# A helical minibinder against a quinoa bulb-type lectin domain

The target is a bulb-type lectin domain-containing protein from Chenopodium quinoa, and the sequence used may be just one domain of it.

Target sequence: MPWVSPSKDFAFGFQKIESGSFLLAIWFNRIPEKTITWSSNREIPVPRGSKVELTARSLILTNPSGRKVWRAGLLAGSSSSSRGVTLASAAMLDTGNFVLMDRASAVLWQSFDEPTDTLLPTRR

Starting binder, 68 residues: GVISADEQEEEYSKEEIEEFAERILKKFKKLKKKVNKKYLKYPLKKLKKVIKKYGGKKLKFELKKLLQ

Computed backbone of the complex, before any changes:
């Protein structure tokens, strides 16, 4: 099940593409095309059975063999600096932004900080 | 991957899609004032496609104003 924004206008999750693989992505959820507005992992697809998990340290994409293929790059300095920094929740917002937050709802990572416009569309 | 169960709305009316696109355009207009515009470049490109396919003259005009 994808994370769906309160209005259901946006969703974050896996979308199947023509090759049969999947992108971890955000899309316009209220149109039939489900047009992608953001994608992780440099838009590199992952196989069926891949999963994304929120852990105390990050949001992690793993392939079916268990290999980590992408993770949300929390402000990288935080991984080296604070022991008190722990992810507590994630939310798909009605703005199209997906956010990871601590217990105080402070945003520690957001998809808006990693725009999907400069990577080539896959190697195709 | 997981697709929402409500994708059974394959018969979206053009009016419903236009209302959606107008709602998203308003959200992006507000966001453009708050965030680095690079963050909206790709989503706006995608919204442009939706509006070109489903939008009427008024909505296309509003999009054009935003892209200036």
């Amino acid at each position: 099940m994808p994370w769906v924004s309160p209005s259901k206008d946006f969703a974050f999750g896996f979308q199947k593409i023509e090759s049969g693989s999947f992108l971890l992505a955000i899309w316009f959820n209220r149109i039939p095309e489900k047009t992608i507005t953001w994608s992780s992992n440099r838009e590199i697809p992952v196989p069926r059975g891949s999963k994304v998990e929120l852990t105390a340290r990050s949001l992690i994409l793993t392939n079916p063999s268990g290999r980590k293929v992408w993770r949300a790059g929390l402000l990288a300095g935080s991984s080296s600096s604070s022991r008190g920094v722990t992810l507590a929740s994630a939310a798909m917002l009605d703005t199209g932004n997906f956010v990871l937050m601590d217990r105080a709802s402070a945003v520690l990572w957001q998809s808006f900080d990693e725009p999907t416009d400069t990577l080539l569309p896959t190697r195709r | 991957g997981v697709i929402s169960a409500d994708e059974q709305e394959e018969e979206y009316s053009k009016e419903e899609i236009e209302e959606f696109a107008e709602r998203i355009l308003k959200k992006f207009k507000k966001l453009k004032k708050k965030v680095n515009k690079k963050y909206l470049k790709y989503p706006l490109k995608k919204l442009k496609k939706v509006i070109k396919k489903y939008g009427g003259k008024k909505l296309k005009f509003e999009l054009k104003k935003l892209l200036q």

The site combines strands and loops. Target Phe10, Phe28 and Ile31 form a hydrophobic patch, bordered by Asp9, Arg30 and Glu33, and the surface continues past Thr37 to Phe112 and Pro115. The binder covers it mainly with helices 2 and 3. Both chains have a Phe28.

All structures and outcomes here are model predictions, and real binding may differ. Each mutant is built on and compared with the template, the best design so far.

## Helix 2 on the hydrophobic patch

Histidine in place of binder Phe28 is strongly disfavored by the calculation. The phenylalanine lies against target Phe10 and Phe28, while histidine finds no lasting partner. Binder Tyr42 and Val50 also lose contacts, though new ones appear elsewhere. A smaller, more polar ring probably suits this patch poorly.

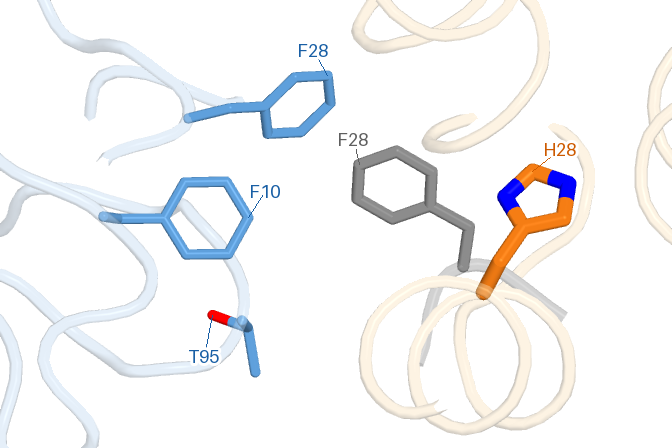
Histidine in place of binder Phe28 near target Phe10, Phe28 and Thr95, with the old side chain gray, the new one orange and target residues blue. Each close-up shows one of several predicted models, with close polar atoms joined by dashes; the text goes by what most predictions agree on, which may be fewer bonds.

The next mutant has tryptophan in place of Phe20 and tyrosine in place of Arg23, and the calculation strongly disfavors it. In the template, Phe20 nestles among target Asp9, Phe28, Arg30 and Ile31, and Arg23 forms a salt bridge with Asp9. The mutant cannot be placed reliably on the target. Two bulky rings may crowd this spot, but their effects cannot be separated.

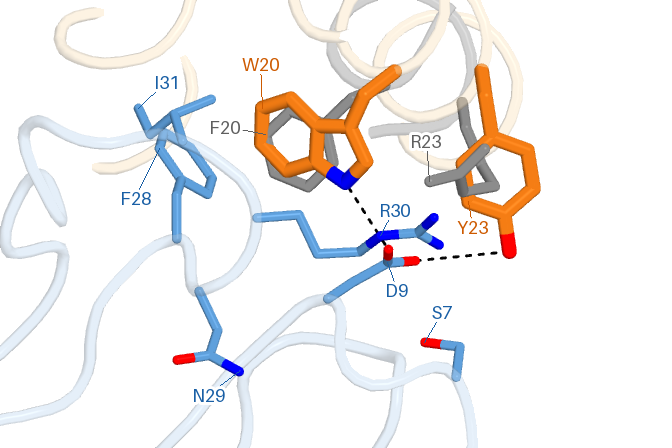
Tryptophan in place of Phe20 and tyrosine in place of Arg23, with target Asp9, Phe28, Arg30 and Ile31.

## The periphery of the interface

Lysine in place of Ala5 is favored by the calculation, and this mutant becomes the template. Neither side chain in this helix 1 position touches the target consistently. The binder shifts its pose, but no direct contact explains the gain.

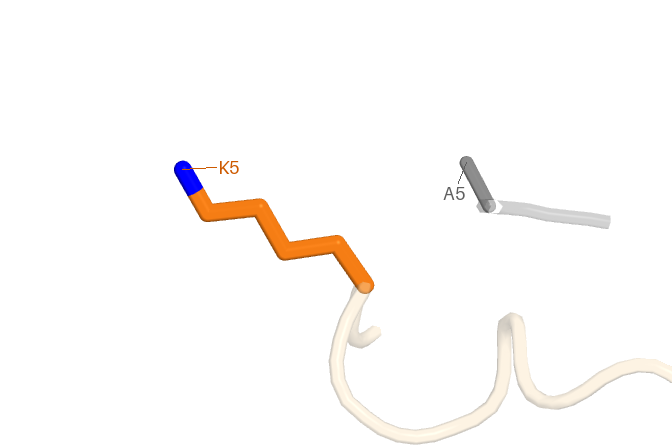
Lysine in place of Ala5, with the old binder laid onto the new pose and no target residue close enough to draw.

With asparagine in place of binder Lys30, the calculation is indifferent. This helix 2 position has no stable target contact before or after, so its charge seems dispensable. The template keeps lysine.

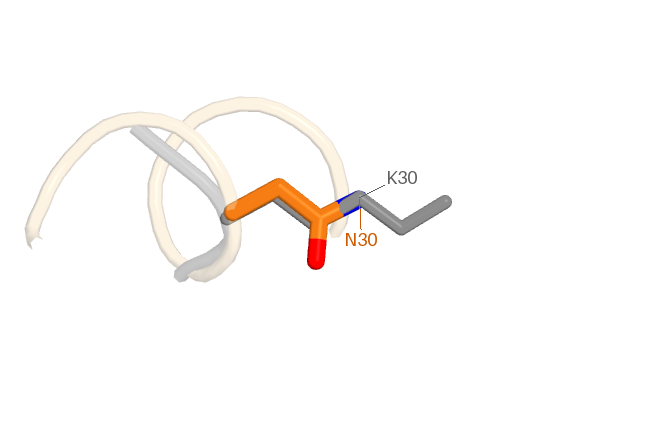
Asparagine in place of binder Lys30, with no target residue close enough to draw.

## Binder position 28 and the flanking contacts

Leucine in place of Tyr12, together with tyrosine in place of binder Phe28, is neither favored nor disfavored. Tyr12 rests on target Arg30, Ile31 and Pro32, whereas leucine only grazes Arg30. The new Tyr28 still meets target Phe28 but not Phe10, and binder Tyr42 gains target Thr118. The helix 1 contact appears to tolerate trimming.

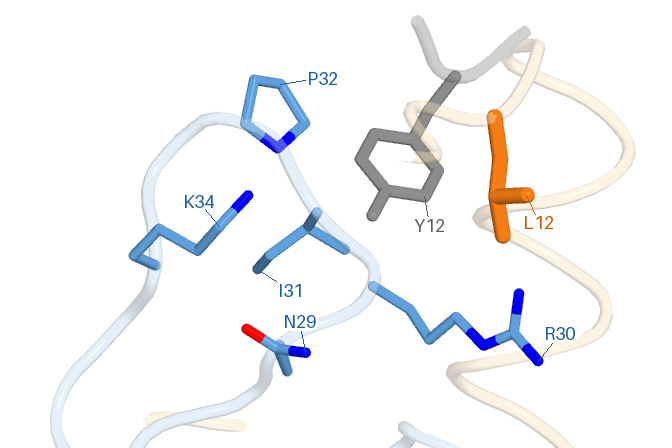
Leucine in place of Tyr12, beside target Arg30, Ile31 and Pro32.

On its own, tyrosine in place of binder Phe28 also leaves the calculation essentially unchanged. The ring now only brushes target Phe10, Phe28 and Thr95, so the contacts do not explain the tolerance. Possibly tyrosine preserves an aromatic bulk that histidine lacks. Neither tyrosine mutant is carried forward.

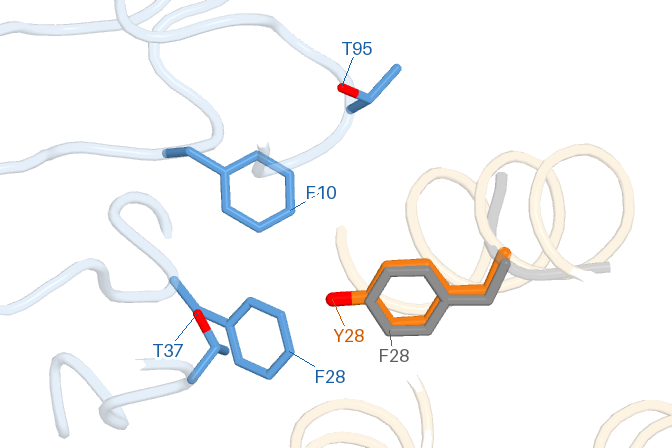
Tyrosine in place of binder Phe28, near target Phe10, Phe28 and Thr95.

The calculation strongly disfavors leucine in place of binder Phe28 combined with arginine in place of Lys46. Leucine loses touch with both target phenylalanines. In helix 3, arginine keeps the contact with target Thr35 and adds a hydrogen bond to the Ile36 backbone, while binder Glu10 pairs with target Lys34. The missing ring is the likelier cause, although neither mutation is tested alone.

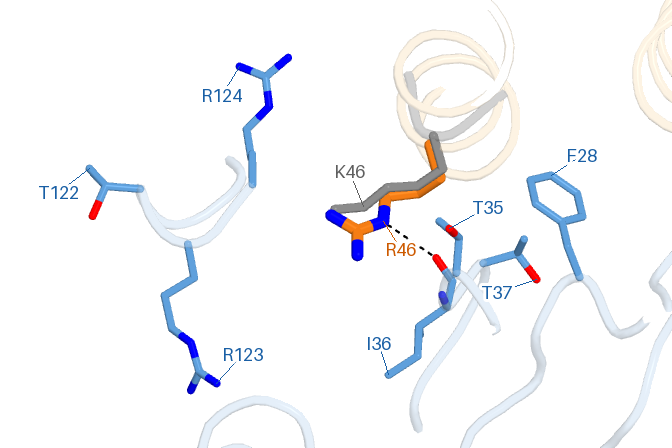
Arginine in place of Lys46, near target Thr35, Ile36 and Thr37.

Lysine in place of binder Phe28 with phenylalanine in place of Tyr39 is heavily disfavored. The lysine leaves the aromatic pair and just reaches target Thr95 and Phe112. Phe39 keeps target Pro115 but loses Phe112, and binder Pro43 comes off Thr37. A flexible, charged chain is plausibly a poor substitute for a packed ring, though position 39 may contribute.

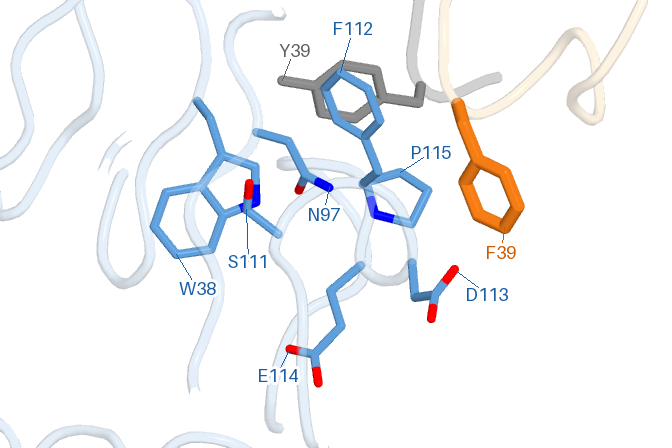
Phenylalanine in place of Tyr39, near target Trp38, Phe112 and Pro115.

## The salt bridges to target Asp9

Histidine in place of Lys27 is disfavored by the calculation. From helix 2, the lysine forms a salt bridge with target Asp9 and a hydrogen bond to the Asp94 backbone. Histidine keeps that hydrogen bond and touches Asp94 and Thr95, but the salt bridge is gone. A shorter, mostly neutral side chain presumably serves this acidic edge less well.

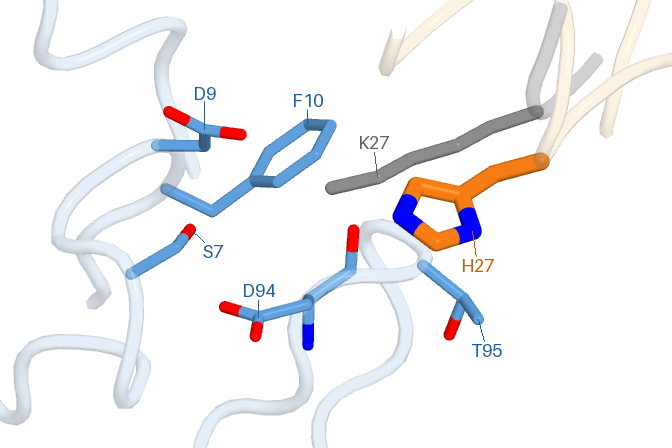
Histidine in place of Lys27, near target Asp9, Asp94 and Thr95.

Asparagine in place of Arg23 and tyrosine in place of Val35 together make no clear difference to the calculation, and the template stays. Asn23 gives up the salt bridge to target Asp9, and binder Tyr39 loses Pro115. Loop position 35 has no regular partner with either side chain. Arg23 also sits near the like-charged target Arg30, so relief of that repulsion may offset the lost bridge.

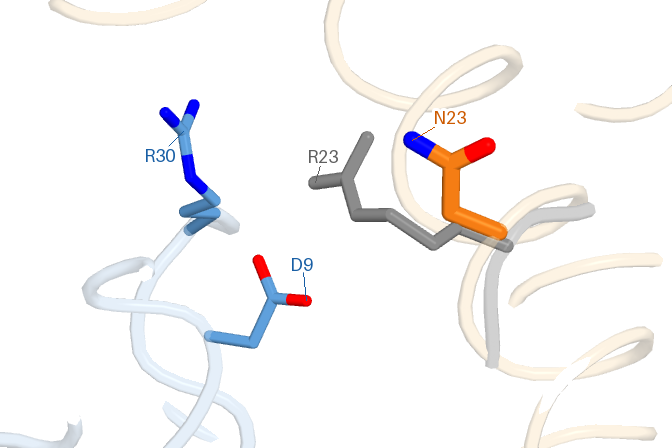
Asparagine in place of Arg23, with target Asp9 and Arg30.

## Helix 3 and its neighbors

Threonine in place of Leu47 is strongly disfavored by the calculation. Leucine presses against target Phe28, which threonine scarcely reaches, and a new contact between binder Tyr42 and target Thr118 does not compensate. Short, polar and less suited to a helix, threonine probably leaves the target ring poorly covered.

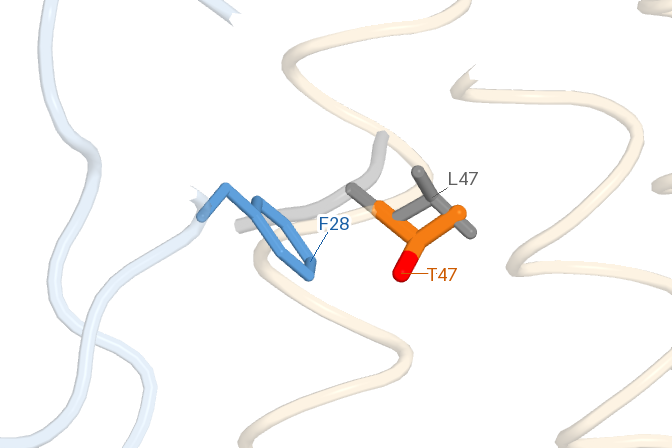
Threonine in place of Leu47, beside target Phe28.

A mutant with histidine in place of Tyr39 and glutamate in place of Leu47 is sharply disfavored. The original residues cover target Phe112, Pro115 and Phe28, but no dependable binding pose emerges for the mutant. A charge beside target Phe28 is the natural suspect, given the threonine result, although the histidine may share the blame.

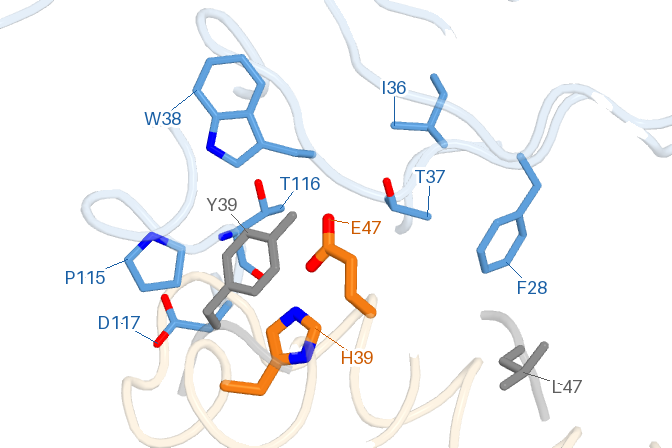
Histidine in place of Tyr39 and glutamate in place of Leu47, laid onto the earlier design's pose, with target Phe28, Thr37, Trp38 and Pro115.

The calculation disfavors histidine in place of Lys27 paired with valine in place of Lys45. His27 still touches target Asp94, but loses both the Asp9 salt bridge and the backbone hydrogen bond. Position 45 stays out of contact. Binder Glu10 and Tyr42 gain target Lys34 and Thr118, respectively. The outcome resembles that of His27 alone, which again points to the lost lysine at 27.

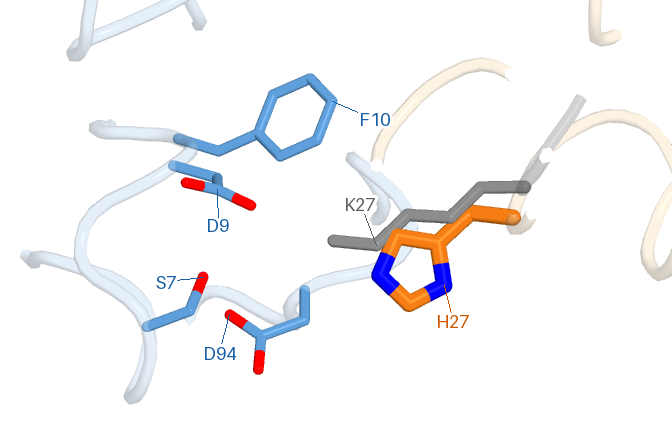
Histidine in place of Lys27, near target Asp9, Phe10 and Asp94.

Methionine in place of Phe20 plus phenylalanine in place of Tyr54 is strongly disfavored, and the predicted placement becomes uncertain. The pair removes the ring beside target Phe28 and Ile31, along with the hydroxyl that hydrogen bonds to target Glu33. Either loss could matter.

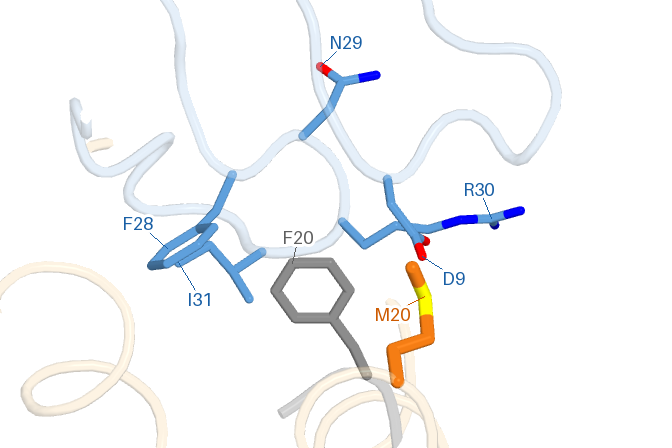
Methionine in place of Phe20, laid onto the earlier design's pose, with target Asp9, Phe28, Arg30 and Ile31.

## The surface around target Thr37 and Phe112

For asparagine in place of Tyr39, the calculation shows no preference, so tyrosine stays. Asparagine holds on to target Phe112 and lets go of Pro115, while binder Tyr42 picks up Thr118. An aromatic ring seems optional here.

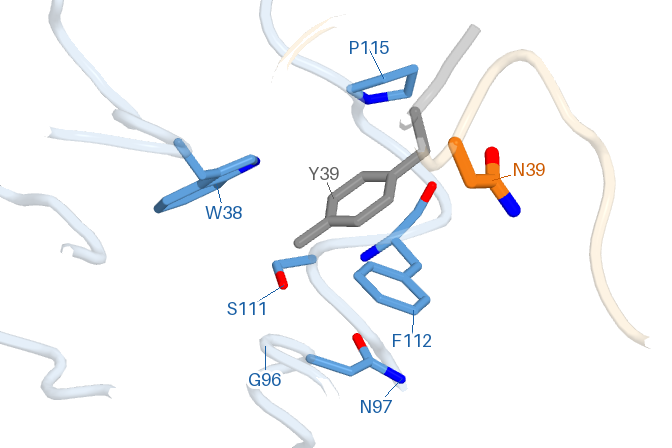
Asparagine in place of Tyr39, near target Trp38, Phe112 and Pro115.

Glutamine in place of Lys32 together with leucine in place of Pro43 is favored by the calculation, and both enter the template. Loop position 32 makes no persistent contact either way, and Leu43 sits on target Thr37 as proline did. Nearby, binder Tyr39 gains a hydrogen bond to the Thr37 backbone, and Lys46 now lies against target Ile36 and bonds to its backbone. Removing proline may let helix 3 settle more closely, but neither mutation can be credited alone.

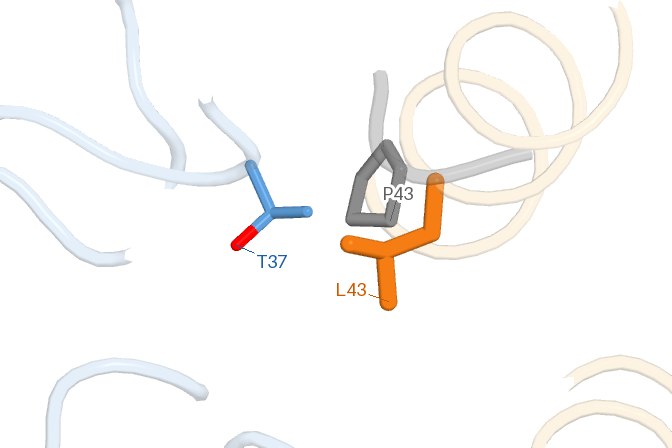
Leucine in place of Pro43, against target Thr37.

Phenylalanine in place of Tyr39 with arginine in place of Leu43 is disfavored by the calculation. Phe39 keeps target Phe112 but loses Pro115 and the hydrogen bond to Thr37, as might be expected without a hydroxyl. Arg43 leaves Thr37 for Phe112, and binder Leu31 moves from Phe112 to Thr95. Binder Lys46 reaches Thr37 but also approaches target Arg42, a like charge. Either mutation could drive this rearrangement.

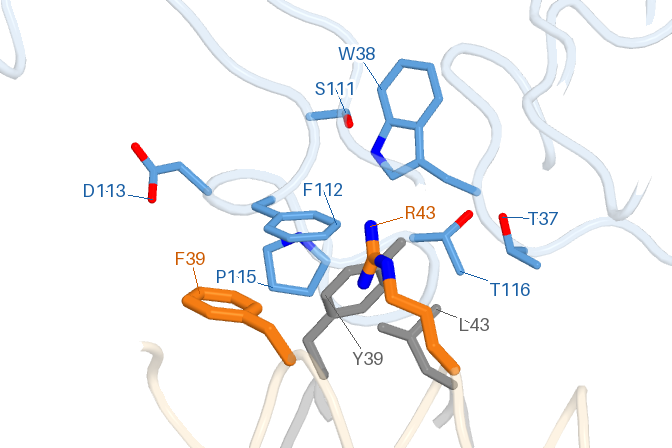
Phenylalanine in place of Tyr39 and arginine in place of Leu43, near target Thr37, Phe112 and Pro115.

## What the target wants from a binder

The best design carries Lys5, Gln32 and Leu43. The calculation strongly favors it over the start and predicts its interface with confidence.

Final sequence: GVISKDEQEEEYSKEEIEEFAERILKKFKKLQKKVNKKYLKYLLKKLKKVIKKYGGKKLKFELKKLLQ

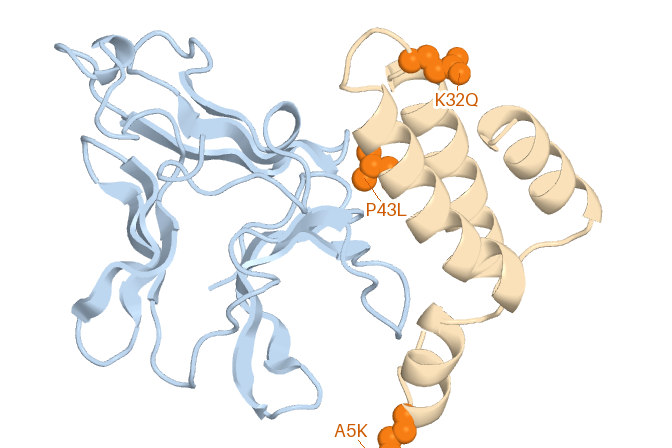
The final complex, with the target pale blue, the binder pale orange and side chains that differ from the start as orange spheres.

The predictions favor hydrophobic cover over target Phe10, Phe28 and Ile31. This means phenylalanine or tyrosine at binder position 28 and leucine at 47, surrounded by Ile17, Ile24 and Val50, which are never varied. Phe20 is best retained, although the evidence comes only from double mutants.

At the edges, the predictions favor Lys27 reaching target Asp9 and Asp94. They also favor Leu43 on target Thr37, introduced with Gln32, in a design where Tyr39 and Lys46 bond to the target backbone. Binder Lys53 and Tyr54 engage target Glu33, though their individual worth is untested. Lys5 helps without an evident contact, while binder positions 12, 23, 30 and 35 appear more permissive.

The changes to avoid, by these predictions, are smaller or charged side chains at binder position 28, polar ones at 47, histidine at 27, and Phe39 combined with Arg43. New polar contacts at the rim do not make up for lost packing on the target's aromatic patch.